# Mutating an antibody against a Brucellaceae mobilization protein

The target is a mobilization protein from Brucellaceae, possibly just one domain of it. The site is a helical surface that mixes hydrophobic and polar side chains, many of them acidic.

Target sequence: MASSKQQAERLRKQRERQKEYRDRMRAERKPTRDDVARVFLHFMIAKAMKSGNQDGMEKLIDLLLDGLADQGFDKDASLDVIDDLIDR

The starting antibody Fv: VH: QVQLQQSGAELAKPGASVNLSCKASGYFFTLLYMHWVKQRPGQGLEWIGYINPSKGETSYNQQFKDKATLTADKSSSTAYMQLSRLTYEDSSVYYCARGGLNYPGRRGRMDVWGTGTTVTVSS VL: DVLMTQIPLSLPVSLGDQASISCRSSQNSLLSKNPNNLEWYLQKPGQSPKLLIYKVSNRASGVPDRFSGSGSGTDFTLKISRVEAEDLGVYYCFQSFQSPFTFGSGTKLEIK

Every structure and binding outcome here comes from prediction rather than measurement. Numbering runs sequentially along each chain, with no antibody scheme. Antibody residues carry VH or VL, and unprefixed residues belong to the target. Each candidate is built from the incumbent, the best design so far, and compared with it.

## VH R98F

VH R98, in CDR-H3, sits near the like-charged target R88. The change to phenylalanine is predicted to hurt binding. No reliable pose emerges, so it is unclear why removing an apparent repulsion fails to help. The starting design stays.

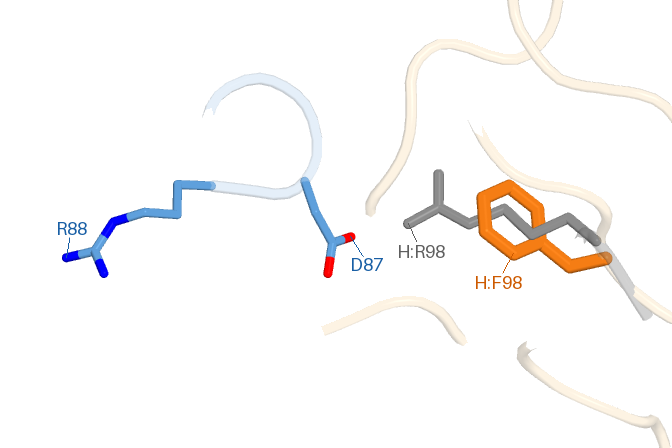
VH R98F beside target D87 and R88, with the old side chain gray, the new one orange and target residues blue. The close-ups each come from a single predicted structure, whose polar contacts are dashed; the text goes by what most predictions agree on, which may be fewer bonds.

## VH F29R and VL Y54V

VH F29 in CDR-H1 grazes Q54, while framework residue VL Y54 hydrogen-bonds to D84. Introduce both mutations and what you get is a decline in predicted binding, with no dependable pose. Valine cannot make that hydrogen bond, and arginine may disturb the loop, but either could be responsible. Neither is kept.

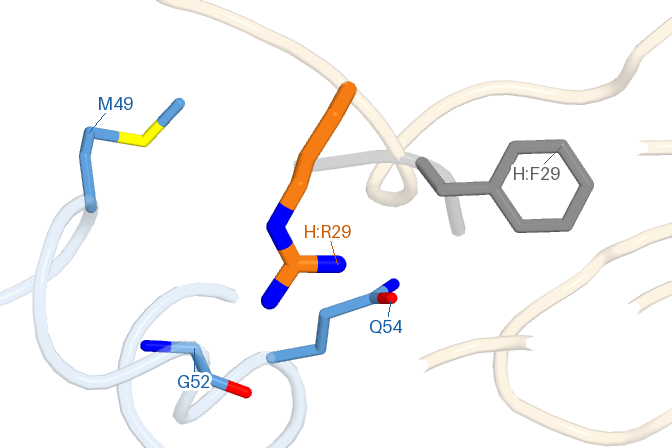
VH F29R with target M49, G52 and Q54.

## VH L31Q, R106S, R109H and VL Y54M

VH L31 rests against M57, E58 and I61. VH R106 forms salt bridges with D76 and D80, VH R109 does so with D83 and D84, and VL Y54 bonds to D84. The model suggests these mutations leave affinity far lower than before. The pose is uncertain, though giving up both hydrophobic contact and charge pairing is a plausible cause. The incumbent stands.

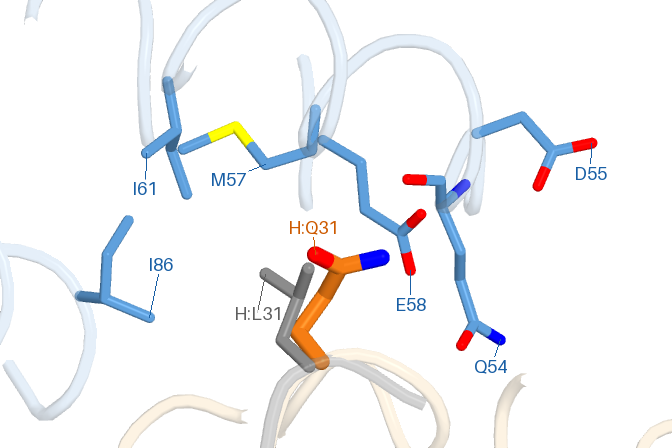
VH L31Q laid onto the earlier pose, with target Q54, M57, E58 and I61 nearby.

## VH L101F

VH L101 in CDR-H3 lies against I82 and D83. Phenylalanine is evaluated here, and the computed call is unfavorable. Without a trustworthy pose, we can only guess that a rigid ring fits less well than leucine, which stays.

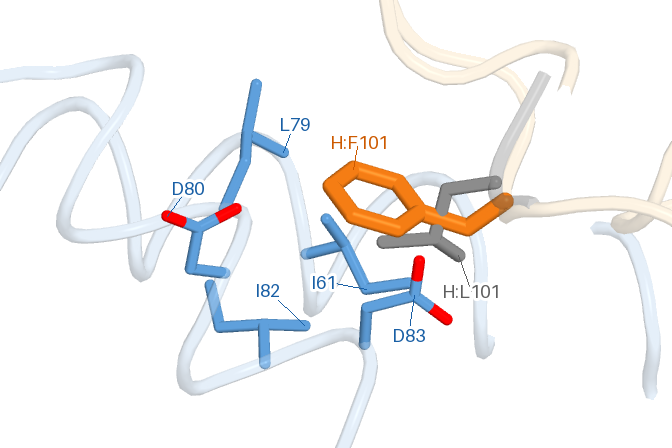
VH L101F laid onto the earlier pose, among target I61, L79, D80, I82 and D83.

## VH G100K and N102K

In CDR-H3, VH G100 just brushes D83 and VH N102 brushes E58. Judged against the incumbent, this variant's predicted hold is firmer.

VH K100 settles against D83, while VH K102 remains at the edge of E58. Between them, VH L101 gains contact with I61 and L79 and a backbone hydrogen bond to D83, though the VH L31–I61 and VH S54–E58 contacts drop out. Positive charge probably suits these acidic neighbors. Both lysines carry forward, with their separate contributions unknown.

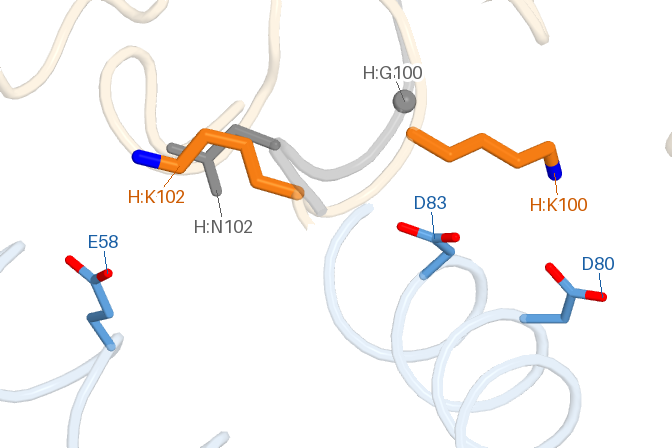
VH G100K and N102K with target E58, D80 and D83.

## VH L32K

VH L32 in CDR-H1 makes no consistent contact with the target. Lysine seems to enhance modelled affinity. It forms salt bridges with D83 and D87, while VH K102 now pairs with E58 and VH Y103 hydrogen-bonds to K75. The likely gain is an idle position put to work against nearby acids. This becomes the incumbent.

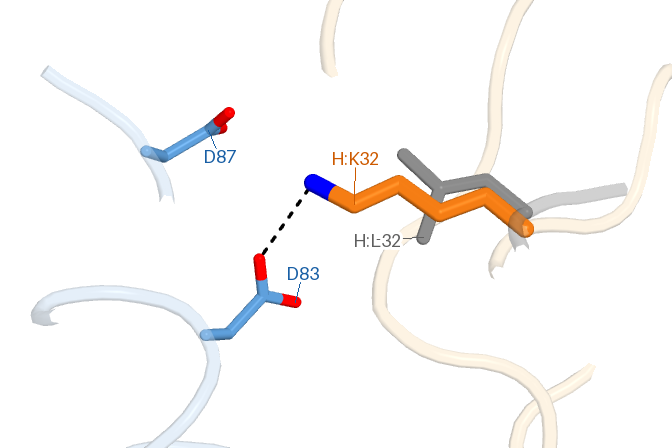
VH L32K with target D83 and D87.

## VH G105T and VL N58R

VH G105 in CDR-H3 has no lasting contact, and VL N58 in CDR-L2 skims D80. The change is predicted to be about neutral for binding. VH T105 grazes D76 and VL R58 forms a salt bridge with D80, which may add little because that acid already has positive partners. The pair is not adopted.

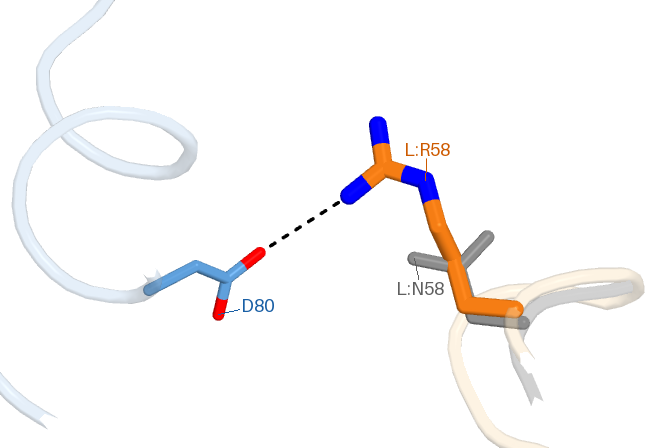
VL N58R with target D80.

## VH L31Y

VH L31 nestles against M57, E58 and I61 in the incumbent. Put tyrosine there and you get a steep decline in predicted binding.

The tyrosine touches Q54 and M57 and hydrogen-bonds to the Q54 backbone, but loses E58 and I61. VH F28's contact with Q54 and VH F29's backbone bond to it also go. The ring appears too bulky for leucine's place, unsettling its neighbors. Leucine stays.

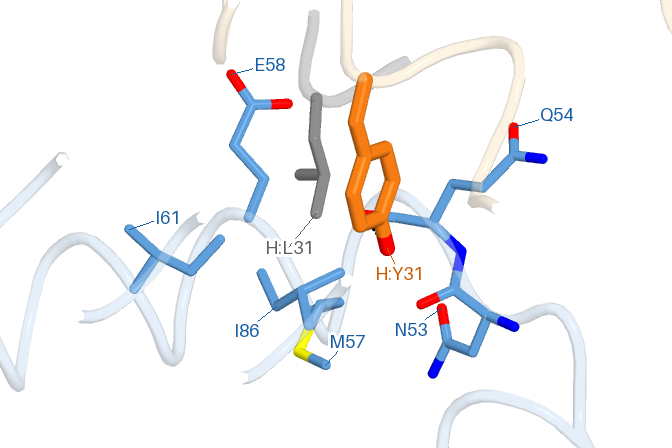
VH L31Y with target Q54, M57, E58 and I61 among its neighbors.

## VH T30V

VH T30 in CDR-H1 leans on Q54, hydrogen-bonding through both backbone and side chain. The model suggests valine leaves affinity about where it was. The packing and backbone bond survive, and framework residue VH K74 gains a salt bridge with D55. The hydroxyl looks dispensable, but the incumbent is unchanged.

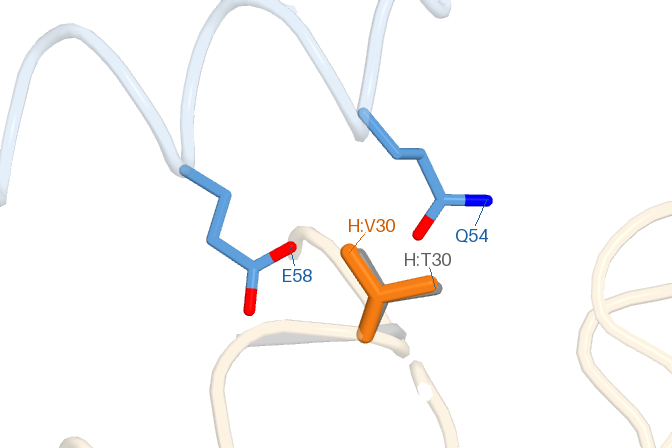
VH T30V with target Q54 and E58.

## VL F101Y

VL F101 in CDR-L3 does not engage the target. The predicted call on tyrosine is neutral. It makes no regular contact either, which probably explains the result, and it is not taken up.

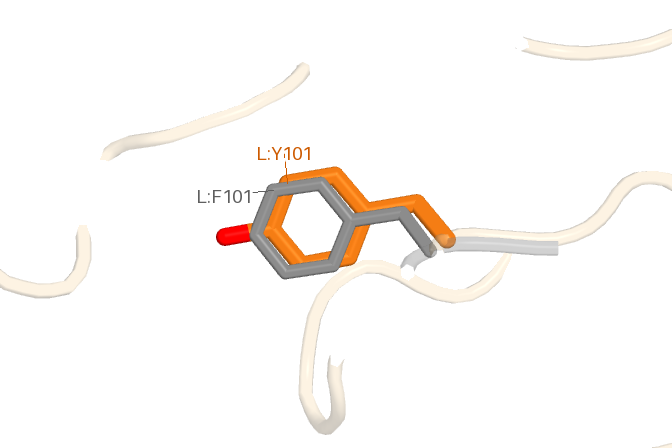
VL F101Y, with no target residue close enough to draw.

## VH Y27W, L31V, R98Y and L101R

VH Y27 brushes M49 and D87, VH L31 meets M57, E58 and I61, and VH R98 now pairs with D87. VH L101 contacts L79, I82, D83 and I86. Against the incumbent, this candidate's predicted hold is much looser, and its pose is unresolved. Putting arginine among hydrophobic side chains could be costly, as could shortening VH L31 or losing the salt bridge. All are discarded.

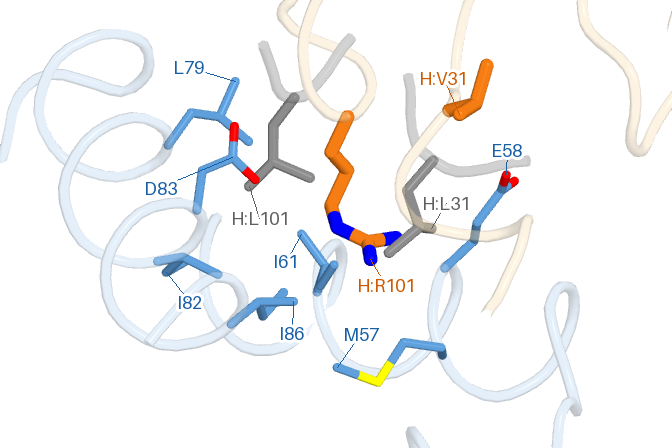
VH L101R and L31V with target M57, E58, I61, L79, I82, D83 and I86.

## VH T30K and K100H

VH T30 bonds to Q54, and VH K100 lies against D83. Together, these mutations seem to diminish computed affinity sharply.

Locally they look attractive: VH K30 forms salt bridges with D55 and E58, and VH H100 hydrogen-bonds to D83. However, VH L101 loses I82 and its backbone bond to D83. A less well seated CDR-H3 may outweigh the new bonds. The incumbent stays.

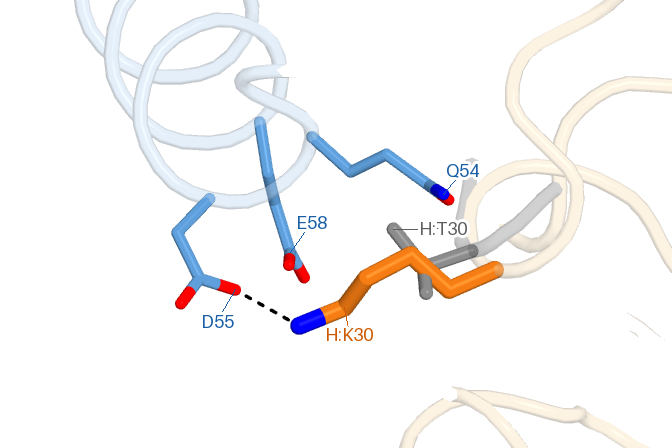
VH T30K with target Q54, D55 and E58.

## VH L31A, R98K, R109V and VL N58F

VH L31 contacts M57, E58 and I61, VH R98 pairs with D87, VH R109 now pairs with D76 and D80, and VL N58 skims D80. This set is predicted to hurt binding badly.

The pose shifts. VH A31 only grazes I45, M49 and I86, VH K98 and VH V109 disengage, and VL F58 meets D76. VH F28 leaves its patch for H42. Losing hydrophobic and ionic anchors together probably lets the antibody slide, and nothing is kept.

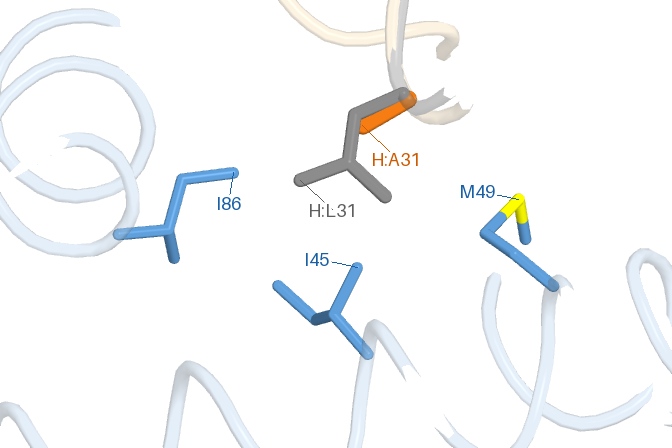
VH L31A with target I45, M49 and I86, the old binder laid onto the new pose.

## VH F28Y and Y103I

VH F28 in CDR-H1 covers A48, M49, Q54 and M57. VH Y103 in CDR-H3 lies along L65, K75 and L79, hydrogen-bonding to K75. Introduce these mutations and predicted binding falls a long way.

VH Y28 hydrogen-bonds to H42 and sits against I45 and I86, while VH I103 retains only L79. The CDR-H1 backbone bonds to Q54 vanish. The hydroxyl may draw that loop away, and isoleucine lacks tyrosine's reach. Both are dropped.

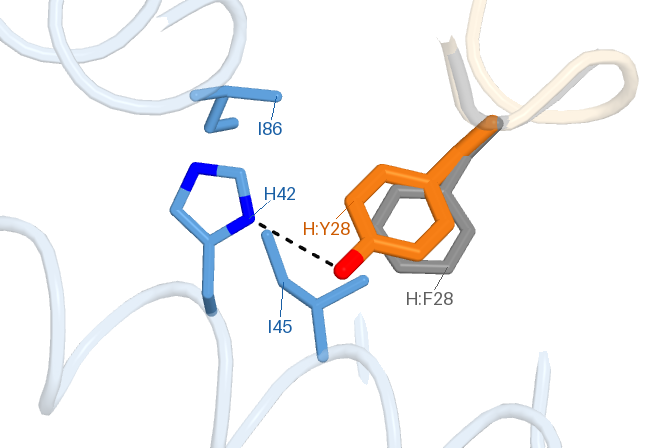
VH F28Y with target H42, I45 and I86, the old binder laid onto the new pose.

## VH F28I, T30V and VL N58R, F101Y

VH F28 covers A48, M49, Q54 and M57, VH T30 bonds to Q54, VL N58 skims D80, and VL F101 is out of contact. The model suggests this combination leaves affinity higher than before.

VH I28 trades A48 for I45 and keeps the rest. VH V30 preserves the backbone bond, VL R58 pairs with D80, and VL Y101 stays idle. VH K74 engages Q54 and D55, though VH R98 lets go of D87. A better hydrophobic fit from isoleucine is tempting, since the other mutations appeared in neutral candidates, but it is never tested alone. All four carry forward.

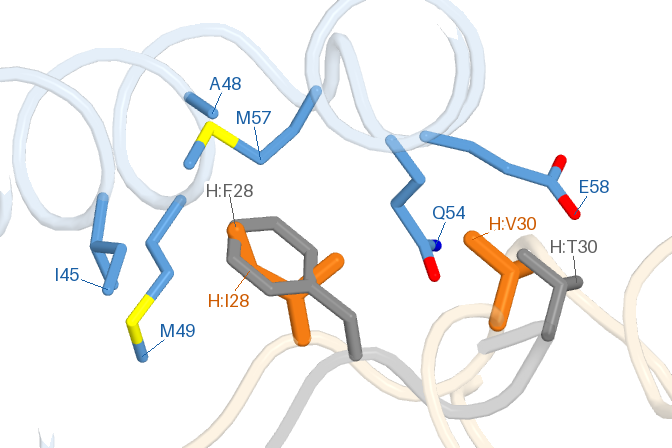
VH F28I and T30V with target I45, A48, M49, Q54, M57 and E58.

## VH S54N, Y103L and VL Y54F, R58G

VH S54 in CDR-H2 hydrogen-bonds to E58, and VH Y103 spans L65, K75 and L79. VL Y54 brushes D80, with which VL R58 pairs. The computed call is strongly unfavorable. No convincing pose results, but losing the VH Y103 ring and the VL R58 charge could both matter. The incumbent holds.

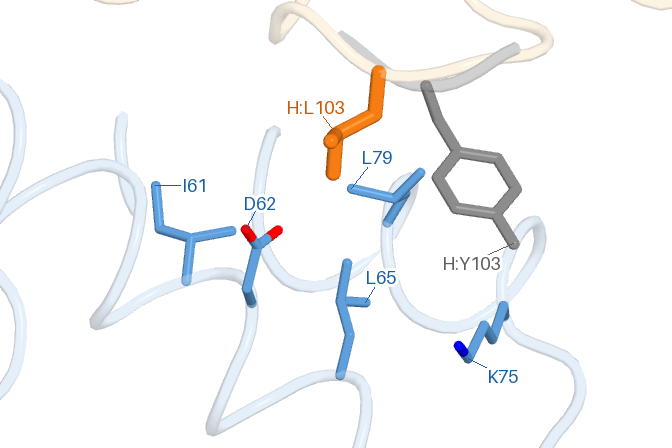
VH Y103L with target I61, D62, L65, K75 and L79.

## VH V30H, K32R, S54N and VL K55N

VH V30 holds Q54, VH K32 pairs with D83, and VH S54 bonds to E58. VL K55 in CDR-L2 bridges D76 and D80. Compared with the incumbent, the predicted grip is far looser.

In a shifted pose, VH H30 still meets Q54 and VH R32 reaches D83 and D87. But VH N54 loses its hydrogen bond, VL N55 manages only a hydrogen bond to D76, and VH I28 leaves I45 and Q54. Weaker charge pairing and a displaced CDR-H1 may share the blame. None is retained.

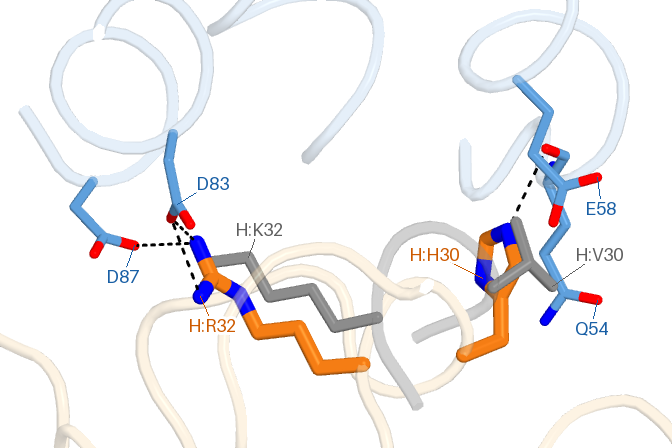
VH V30H and K32R with target Q54, E58, D83 and D87.

## VH I28Y, K100N, K102Y and R109K

VH I28 contacts I45, M49, Q54 and M57. VH K100 rests on D83, VH K102 pairs with E58, and VH R109 with D76 and D80. These mutations seem to diminish modelled affinity greatly.

The pose moves, with VH Y28 again bonding to H42 and the CDR-H1 backbone releasing Q54. VH N100 and VH Y102 make only glancing contacts, and VH K109 switches to D83. Tyrosine's pull and the lost charges are both plausible causes. The incumbent remains.

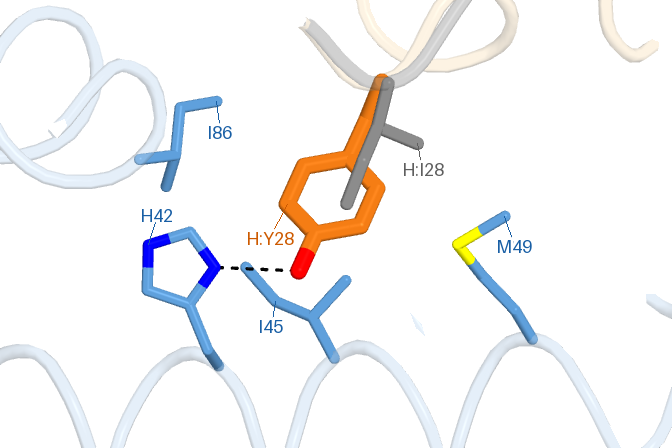
VH I28Y with target H42, I45, M49 and I86, the old binder laid onto the new pose.

## The final design

The best design carries VH F28I, T30V, L32K, G100K and N102K, plus VL N58R and F101Y. It is predicted to bind far better than the start, with a confidently modelled interface.

Final sequence: VH: QVQLQQSGAELAKPGASVNLSCKASGYIFVLKYMHWVKQRPGQGLEWIGYINPSKGETSYNQQFKDKATLTADKSSSTAYMQLSRLTYEDSSVYYCARGKLKYPGRRGRMDVWGTGTTVTVSS VL: DVLMTQIPLSLPVSLGDQASISCRSSQNSLLSKNPNNLEWYLQKPGQSPKLLIYKVSRRASGVPDRFSGSGSGTDFTLKISRVEAEDLGVYYCFQSFQSPYTFGSGTKLEIK

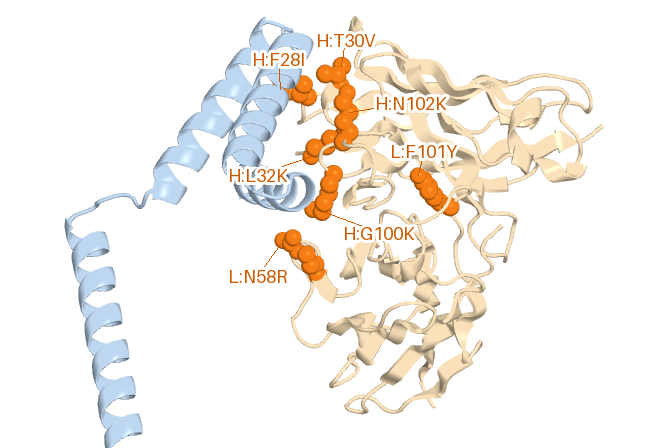
The whole final complex, with the target pale blue, the binder pale orange and side chains that differ from the start as orange spheres.

## What this target wants

The predictions favor hydrophobic side chains of moderate size: isoleucine at VH 28 against I45, M49 and M57, leucine at VH 31 against M57 and I61, and leucine at VH 101 against L79 and I82. Tyrosine suits VH 103, reaching L65, K75 and L79. The backbone of VH 29 and 30 holds Q54, with threonine or valine equally acceptable at VH 30.

Around these, the predictions favor positive charge. VH K32 and VH K100 face D83, VH K102 meets E58, and VH K74 meets D55. VH R106, VH R109, VL K55 and VL R58 gather around D80, most also reaching D76.

They argue against tyrosine at VH 31 and phenylalanine at VH 101. On evidence from combined mutations, they also discourage tyrosine at VH 28, aliphatic replacements for VH Y103, and stripping away the basic residues. An extra salt bridge is no guarantee of better predicted binding, especially when either loop loses its seat.